User: The target is a C1q domain-containing protein from Eupercaria: MFTAVADKGGNLGPFEADTTVVYNKVITNIGNAYDGTSGIFKAPVAGYYYFTFFYHAGANSKSALKLMKSDSCIVEAFEKNPGSADNAGNAAFLQLNENDQVYVRLSPENRIWASGYTTTFSGFLVSGM

The starting minibinder is: NRRNLLGMTPAQFERQAARIRRDLERSARRYFEENGYTPGEQREILSDARRQLEEFLEEMRRQ

In silico complex, binder last:
Amino acid sequence: MFTAVADKGGNLGPFEADTTVVYNKVITNIGNAYDGTSGIFKAPVAGYYYFTFFYHAGANSKSALKLMKSDSCIVEAFEKNPGSADNAGNAAFLQLNENDQVYVRLSPENRIWASGYTTTFSGFLVSGM
Amino acid sequence: NRRNLLGMTPAQFERQAARIRRDLERSARRYFEENGYTPGEQREILSDARRQLEEFLEEMRRQ
Repeated sequence: MFTAVADKGGNLGPFEADTTVVYNKVITNIGNAYDGTSGIFKAPVAGYYYFTFFYHAGANSKSALKLMKSDSCIVEAFEKNPGSADNAGNAAFLQLNENDQVYVRLSPENRIWASGYTTTFSGFLVSGM
Repeated sequence: NRRNLLGMTPAQFERQAARIRRDLERSARRYFEENGYTPGEQREILSDARRQLEEFLEEMRRQ
């Protein structure tokens, strides 16, 4: 199981290309499957997994995050906040094979607030196979 | 109110925990429907998932 925070001292993005969100502040990482330098979770065993991510969407900006398995988008969170900041996120329950990689992708030209504890990524094995 | 390592008061944490529980239930049901699981399989896997979620939430409370 892991929980990590993206703490970049402000906004993350915008970037010109798809960018892996690196949740650099590792709160817990039991089993050592999350890599806080790459931002990638690597499934240690086949099974059913649950992932959640939460973020703070800034005012007057677009924030689109995708939960990725390899090159496939599993779920997306998208906020367009013309007047005020808001909290956003999504979750997925899915089957993984051993060594499958899961990460969060920030879409081009989007930005999220990455300061404090508001931008989180968590995951854990819920049932082995 | 005392804040945990995620910057949450106990009340804020329990609100997020409740959201996470609902999201797990919904996500798991969608997955089972899309992949044709039997009711017995669904109950078994979901029982495991609920147990693991509570262990995860308890670990986060200790942070």

All structures and effects discussed here are computed predictions, unverified by measurement.

Binder A28, in helix 1, rests against target F93. If A28Y were the only change, would binding remain the same?

Reply: No, it is predicted to fall sharply, and the mutant has no reliable bound position. A tyrosine probably cannot fit where the helix lies so close to the target.

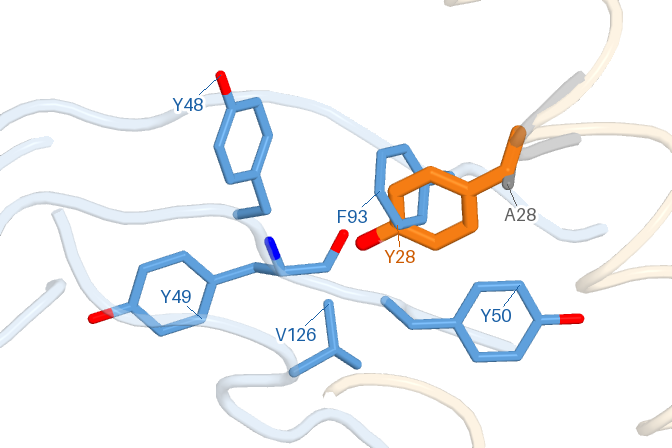
A28Y overlaid on the parent's pose, with the old side chain gray, the new one orange, and target residues including Y48, Y50 and F93 blue. Dashes in these pictures mark polar contacts in a single prediction; the text goes by what most predictions agree on, which may be fewer bonds.

User: Binder D23 only grazes target Y50 and A91. Is the D23V mutant worse at binding than the parent sequence?

Reply: Yes, it is predicted to be far worse, with no dependable docking. The faint original contacts do not explain this, though valine's poor fit to helices may contribute.

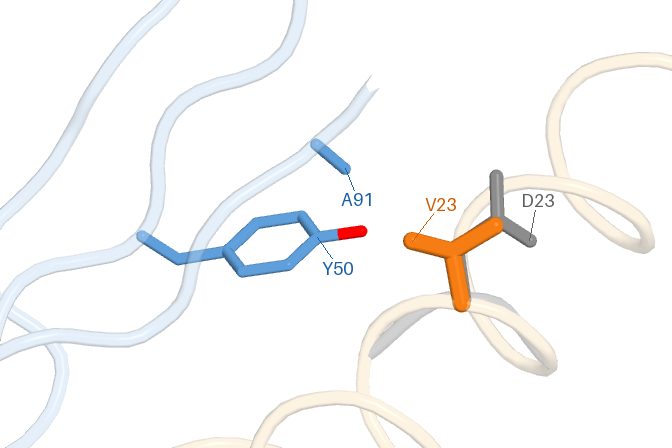
D23V overlaid on the parent's pose, beside target Y50 and A91.

User: Binder S27, in helix 1, lies against target A92 and F93. Would S27F strengthen the grip?

Reply: No, the modelled grip weakens greatly, and the binder cannot be placed with confidence. The ring is probably too bulky for the gap over this target strand.

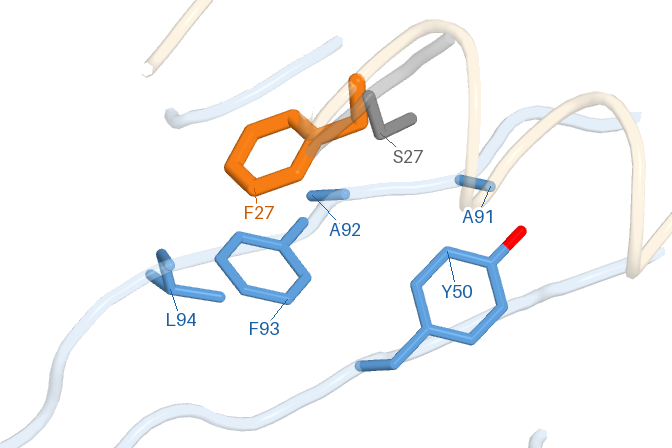
S27F overlaid on the parent's pose, near target A91, A92 and F93.

User: If that same serine took the swap S27A instead, would binding remain the same?

Reply: No, predicted binding rises greatly, so this mutant becomes the parent sequence. A27 still meets target A92, although binder D48 loses its hydrogen bond to target S127. Alanine likely suits this tight, nonpolar spot because it favors a helix and buries no hydroxyl.

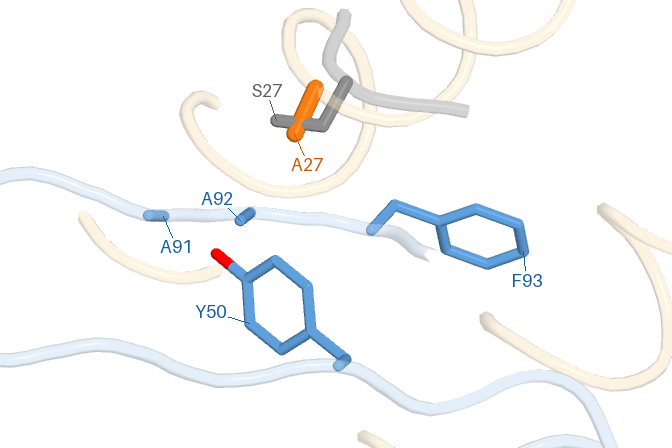
S27A beside target Y50, A91, A92 and F93.

User: Binder Q16 touches target F54, while binder I45, in helix 2, touches target Y48 and F93. Does Q16T+I45Y bind worse than the parent sequence?

Reply: Yes, far worse in the prediction, and no convincing complex forms. Tyrosine may crowd the target's aromatic rings, or threonine may unsettle helix 1, but their effects cannot be separated.

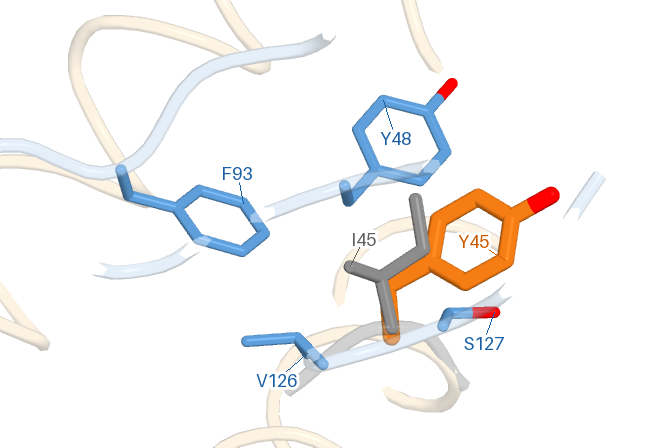
I45Y among target Y48, F93, V126 and S127.

User: Binder Y31, in helix 1, sits against target Y48, F93 and L94 and hydrogen-bonds to Q95. Would Y31E tighten the hold?

Reply: No, the hold is expected to be much weaker, and the bound arrangement becomes uncertain. Replacing a ring with a charge probably suits this hydrophobic patch poorly.

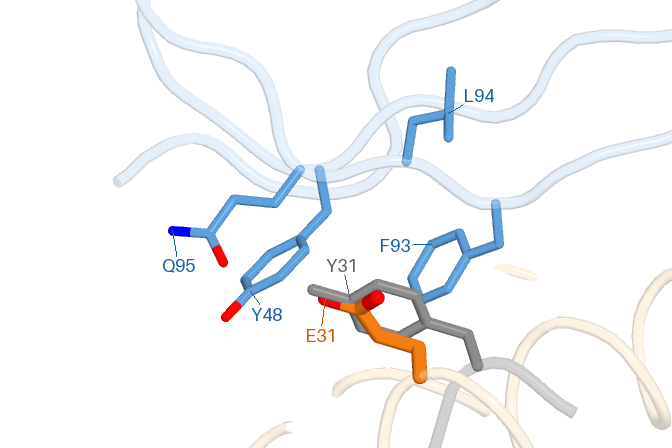
Y31E facing target Y48, F93, L94 and Q95.

User: D23T+Y31F changes that same tyrosine and the aspartate that skims target Y50, F54 and A91. Would binding stay the same?

Reply: No, it is predicted to decrease. T23 hydrogen-bonds to target Y50, F31 keeps the ring contacts without the bond to target Q95, and binder A49 reaches target F93. These contacts do not reveal which swap costs more.

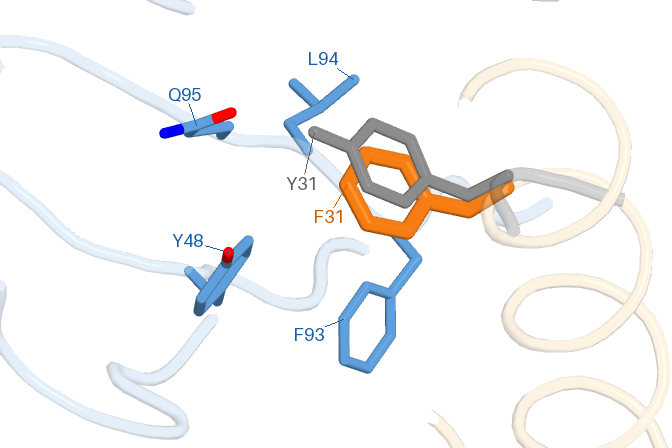
Y31F, from the paired swaps, with target Y48, F93, L94 and Q95.

User: Binder Q52, in helix 2, leans on target F124 and V126. Is Q52I a poorer binder than the parent sequence?

Reply: Yes, it is modelled as much poorer, with no trustworthy placement. Although the neighbors are hydrophobic, isoleucine branches close to the backbone and may fit awkwardly.

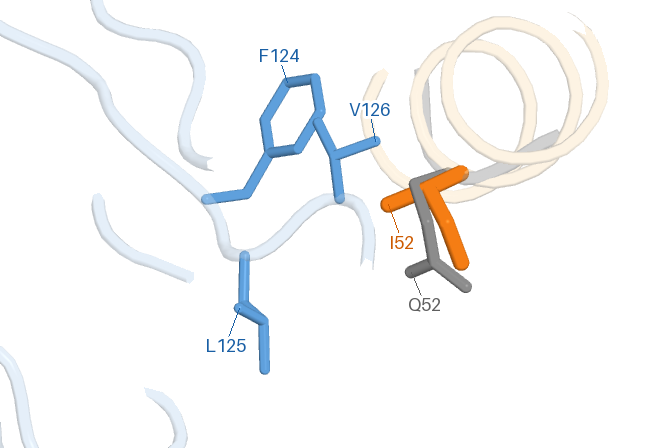
Q52I beside target F124, L125 and V126.

User: Back at binder Y31, over target Y48, F93, L94 and Q95, would Y31F alone strengthen the grip?

Reply: Yes, predicted binding strengthens, and Y31F joins S27A in the parent sequence. F31 touches the same residues without hydrogen-bonding to target Q95, so the ring appears to be what matters. This also points to D23T as the liability in the earlier pair.

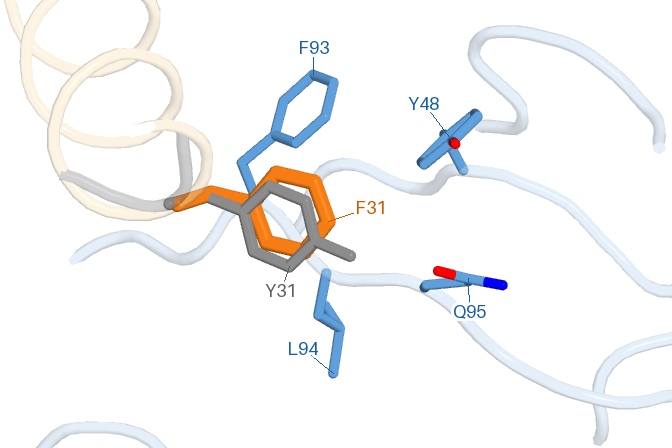
Y31F against target Y48, F93, L94 and Q95.

User: Binder F56, in helix 2, covers target M1, S122 and F124. With F56N as the only difference, would binding be unchanged?

Reply: No, computed binding drops steeply. N56 keeps target M1 and F124 but loses S122. Binder L24 gains target F93, while binder E59, M60 and Q63 lose target I30, T3 and I27, respectively. The large ring probably anchors this end of the helix.

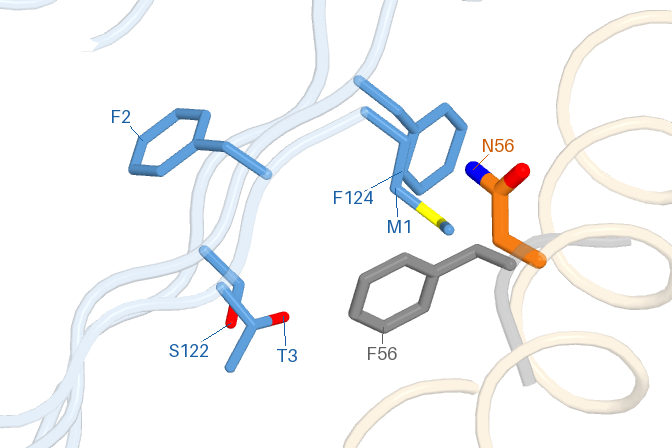
F56N near target M1, S122 and F124.

User: Binder L6, in a loop, lightly brushes target T3, V5, I27, Y117 and T120, and binder Q16 meets target F54. Is L6P+Q16R worse than the parent sequence?

Reply: No, it is predicted to bind better, and both swaps carry forward. P6 settles against target I27 and Y117. R16 keeps target F54 and hydrogen-bonds to N87, T120 and the T118 backbone, while binder A27 picks up target F93. A stiffer loop, arginine's longer reach, or both could be responsible.

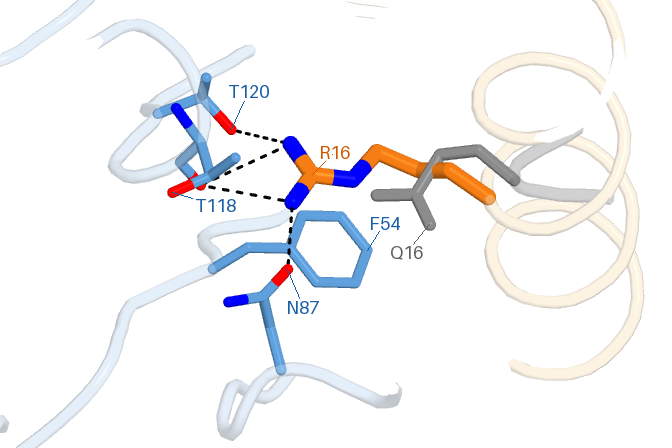
Q16R with target F54, N87, T118 and T120.

User: Would Q52A, which shortens the side chain over target F124 and V126, improve the grip?

Reply: No, modelled binding stays roughly where it was, and the parent sequence keeps Q52. A52 touches only target F124. Glutamine seems dispensable, which supports shape as the problem with isoleucine.

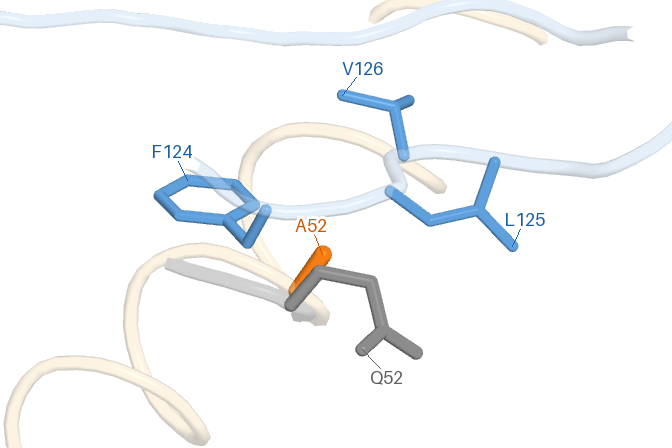
Q52A beside target F124, L125 and V126.

User: Binder P6 contacts target I27 and Y117, and binder A27 contacts target A92 and F93. Would P6F+A27I leave binding the same?

Reply: No, it is expected to decrease. F6 shifts to target T3 and T120, and the new isoleucine adds target A91. Binder L5 and D48 gain contacts, but binder R16 and I20 lose hydrogen bonds to target T120 and Y50, and binder F31 leaves target Q95. Either larger side chain might nudge helix 1 out of place.

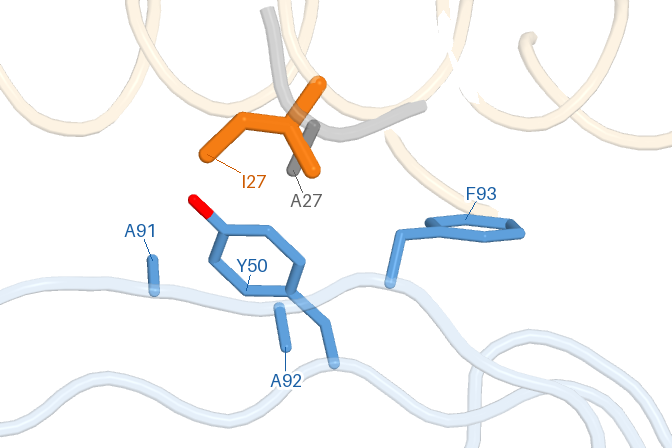
A27I near target Y50, A91, A92 and F93.

User: Binder E44, in helix 2, has no lasting target contact, while Q52 meets target F124 and V126. Is E44P+Q52A worse at binding?

Reply: No, it is predicted to be about equivalent, and neither swap is kept. P44 stays off the target, and A52 again touches only target F124. Proline may be tolerated because it falls early in the helix.

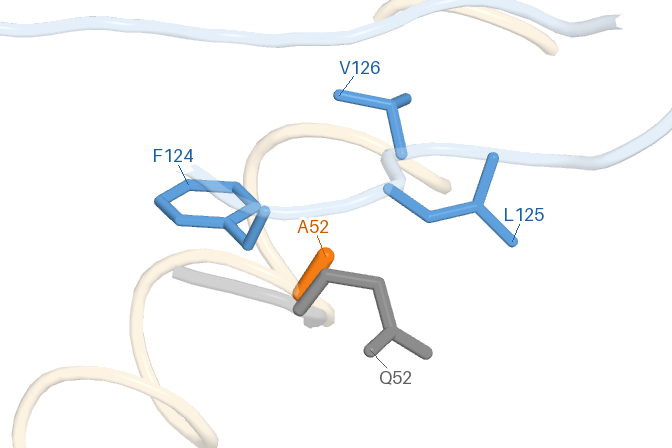
Q52A, from the paired swaps, with target F124, L125 and V126.

User: Binder P6 rests on target I27 and Y117, and binder A49, in helix 2, on target V126. Would P6D+A49V strengthen the hold?

Reply: No, the predicted hold is far weaker, with no well-defined docking. Aspartate may be unwelcome on a nonpolar patch, or valine may overfill a close contact; neither is tested alone.

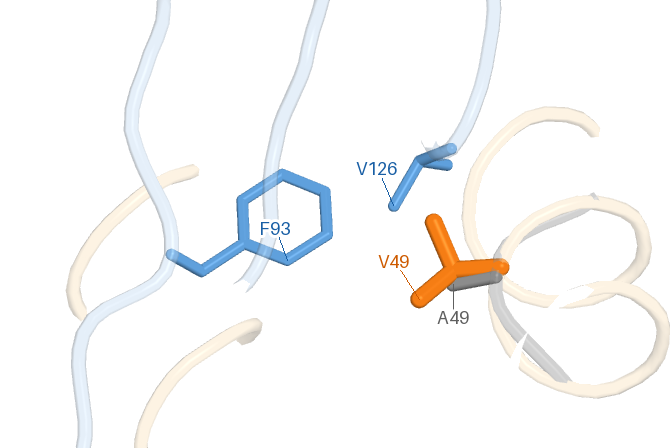
A49V overlaid on the parent's pose, beside target F93 and V126.

User: Binder R16 touches target F54 and hydrogen-bonds to N87, T118 and T120, while binder E55 hardly reaches target M1. Would binding remain the same with R16K+E55K?

Reply: Yes, about the same in the prediction, so the parent sequence stands. K16 keeps target F54 without the hydrogen bonds, and K55 stays marginal. Those bonds may therefore matter little, unless E55K offsets their loss.

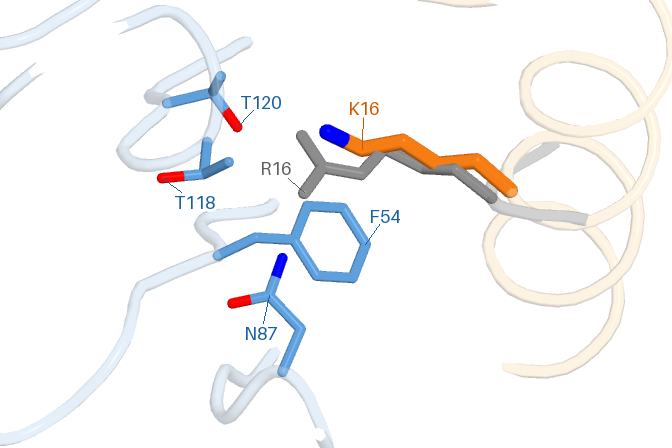
R16K with target F54, N87, T118 and T120.

User: Binder Y37, in the loop between the helices, lies against target Y48 and hydrogen-bonds to it. Is Y37F worse than the parent sequence?

Reply: No, computed binding is comparable, and the swap is not adopted. F37 keeps the ring contact without the bond. Binder L24 and A49 gain target F93 and binder D48 gains target V126, while binder F31 and I45 lose target Q95 and F93. The hydroxyl appears optional.

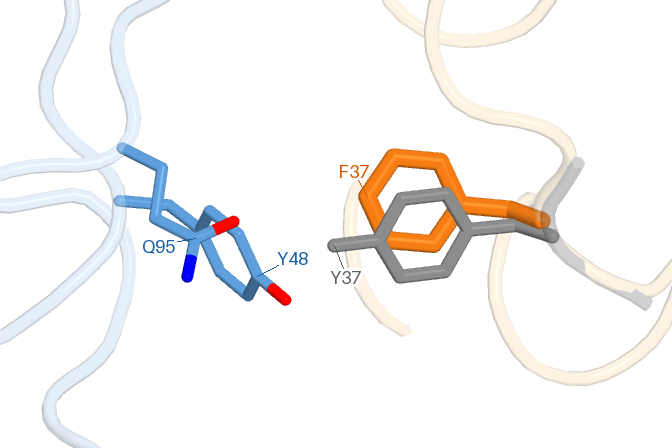
Y37F near target Y48 and Q95.

User: Which design is best overall?

Reply: L6P+Q16R+S27A+Y31F is predicted to bind far better than the start, in a confidently modelled complex. Its sequence is: NRRNLPGMTPAQFERRAARIRRDLERAARRFFEENGYTPGEQREILSDARRQLEEFLEEMRRQ

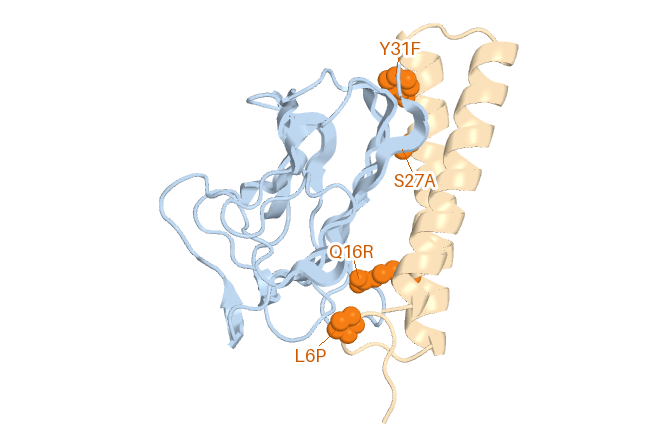
The whole final complex, with the target pale blue, the binder pale orange, and side chains that differ from the start as orange spheres.

User: What does this target want from a binder?

Reply: The predictions favor two helices lying close against the target's strands, covering its aromatic Y48, Y50, F54, F93 and F124. On the binder, they favor alanine at 27 and 28, where space seems tight, and phenylalanine at 31 and 56 as hydrophobic anchors. Proline at 6 and arginine at 16 help as a pair, and lysine may also serve at 16. Position 37 accepts tyrosine or phenylalanine, and 52 accepts glutamine or alanine.

They disfavor large rings at binder positions 27 and 28, smaller polar replacements at 31 and 56, and side chains that branch near the backbone at 23 and 52. Keeping binder I45 and A49 looks prudent, although the evidence there comes only from paired swaps.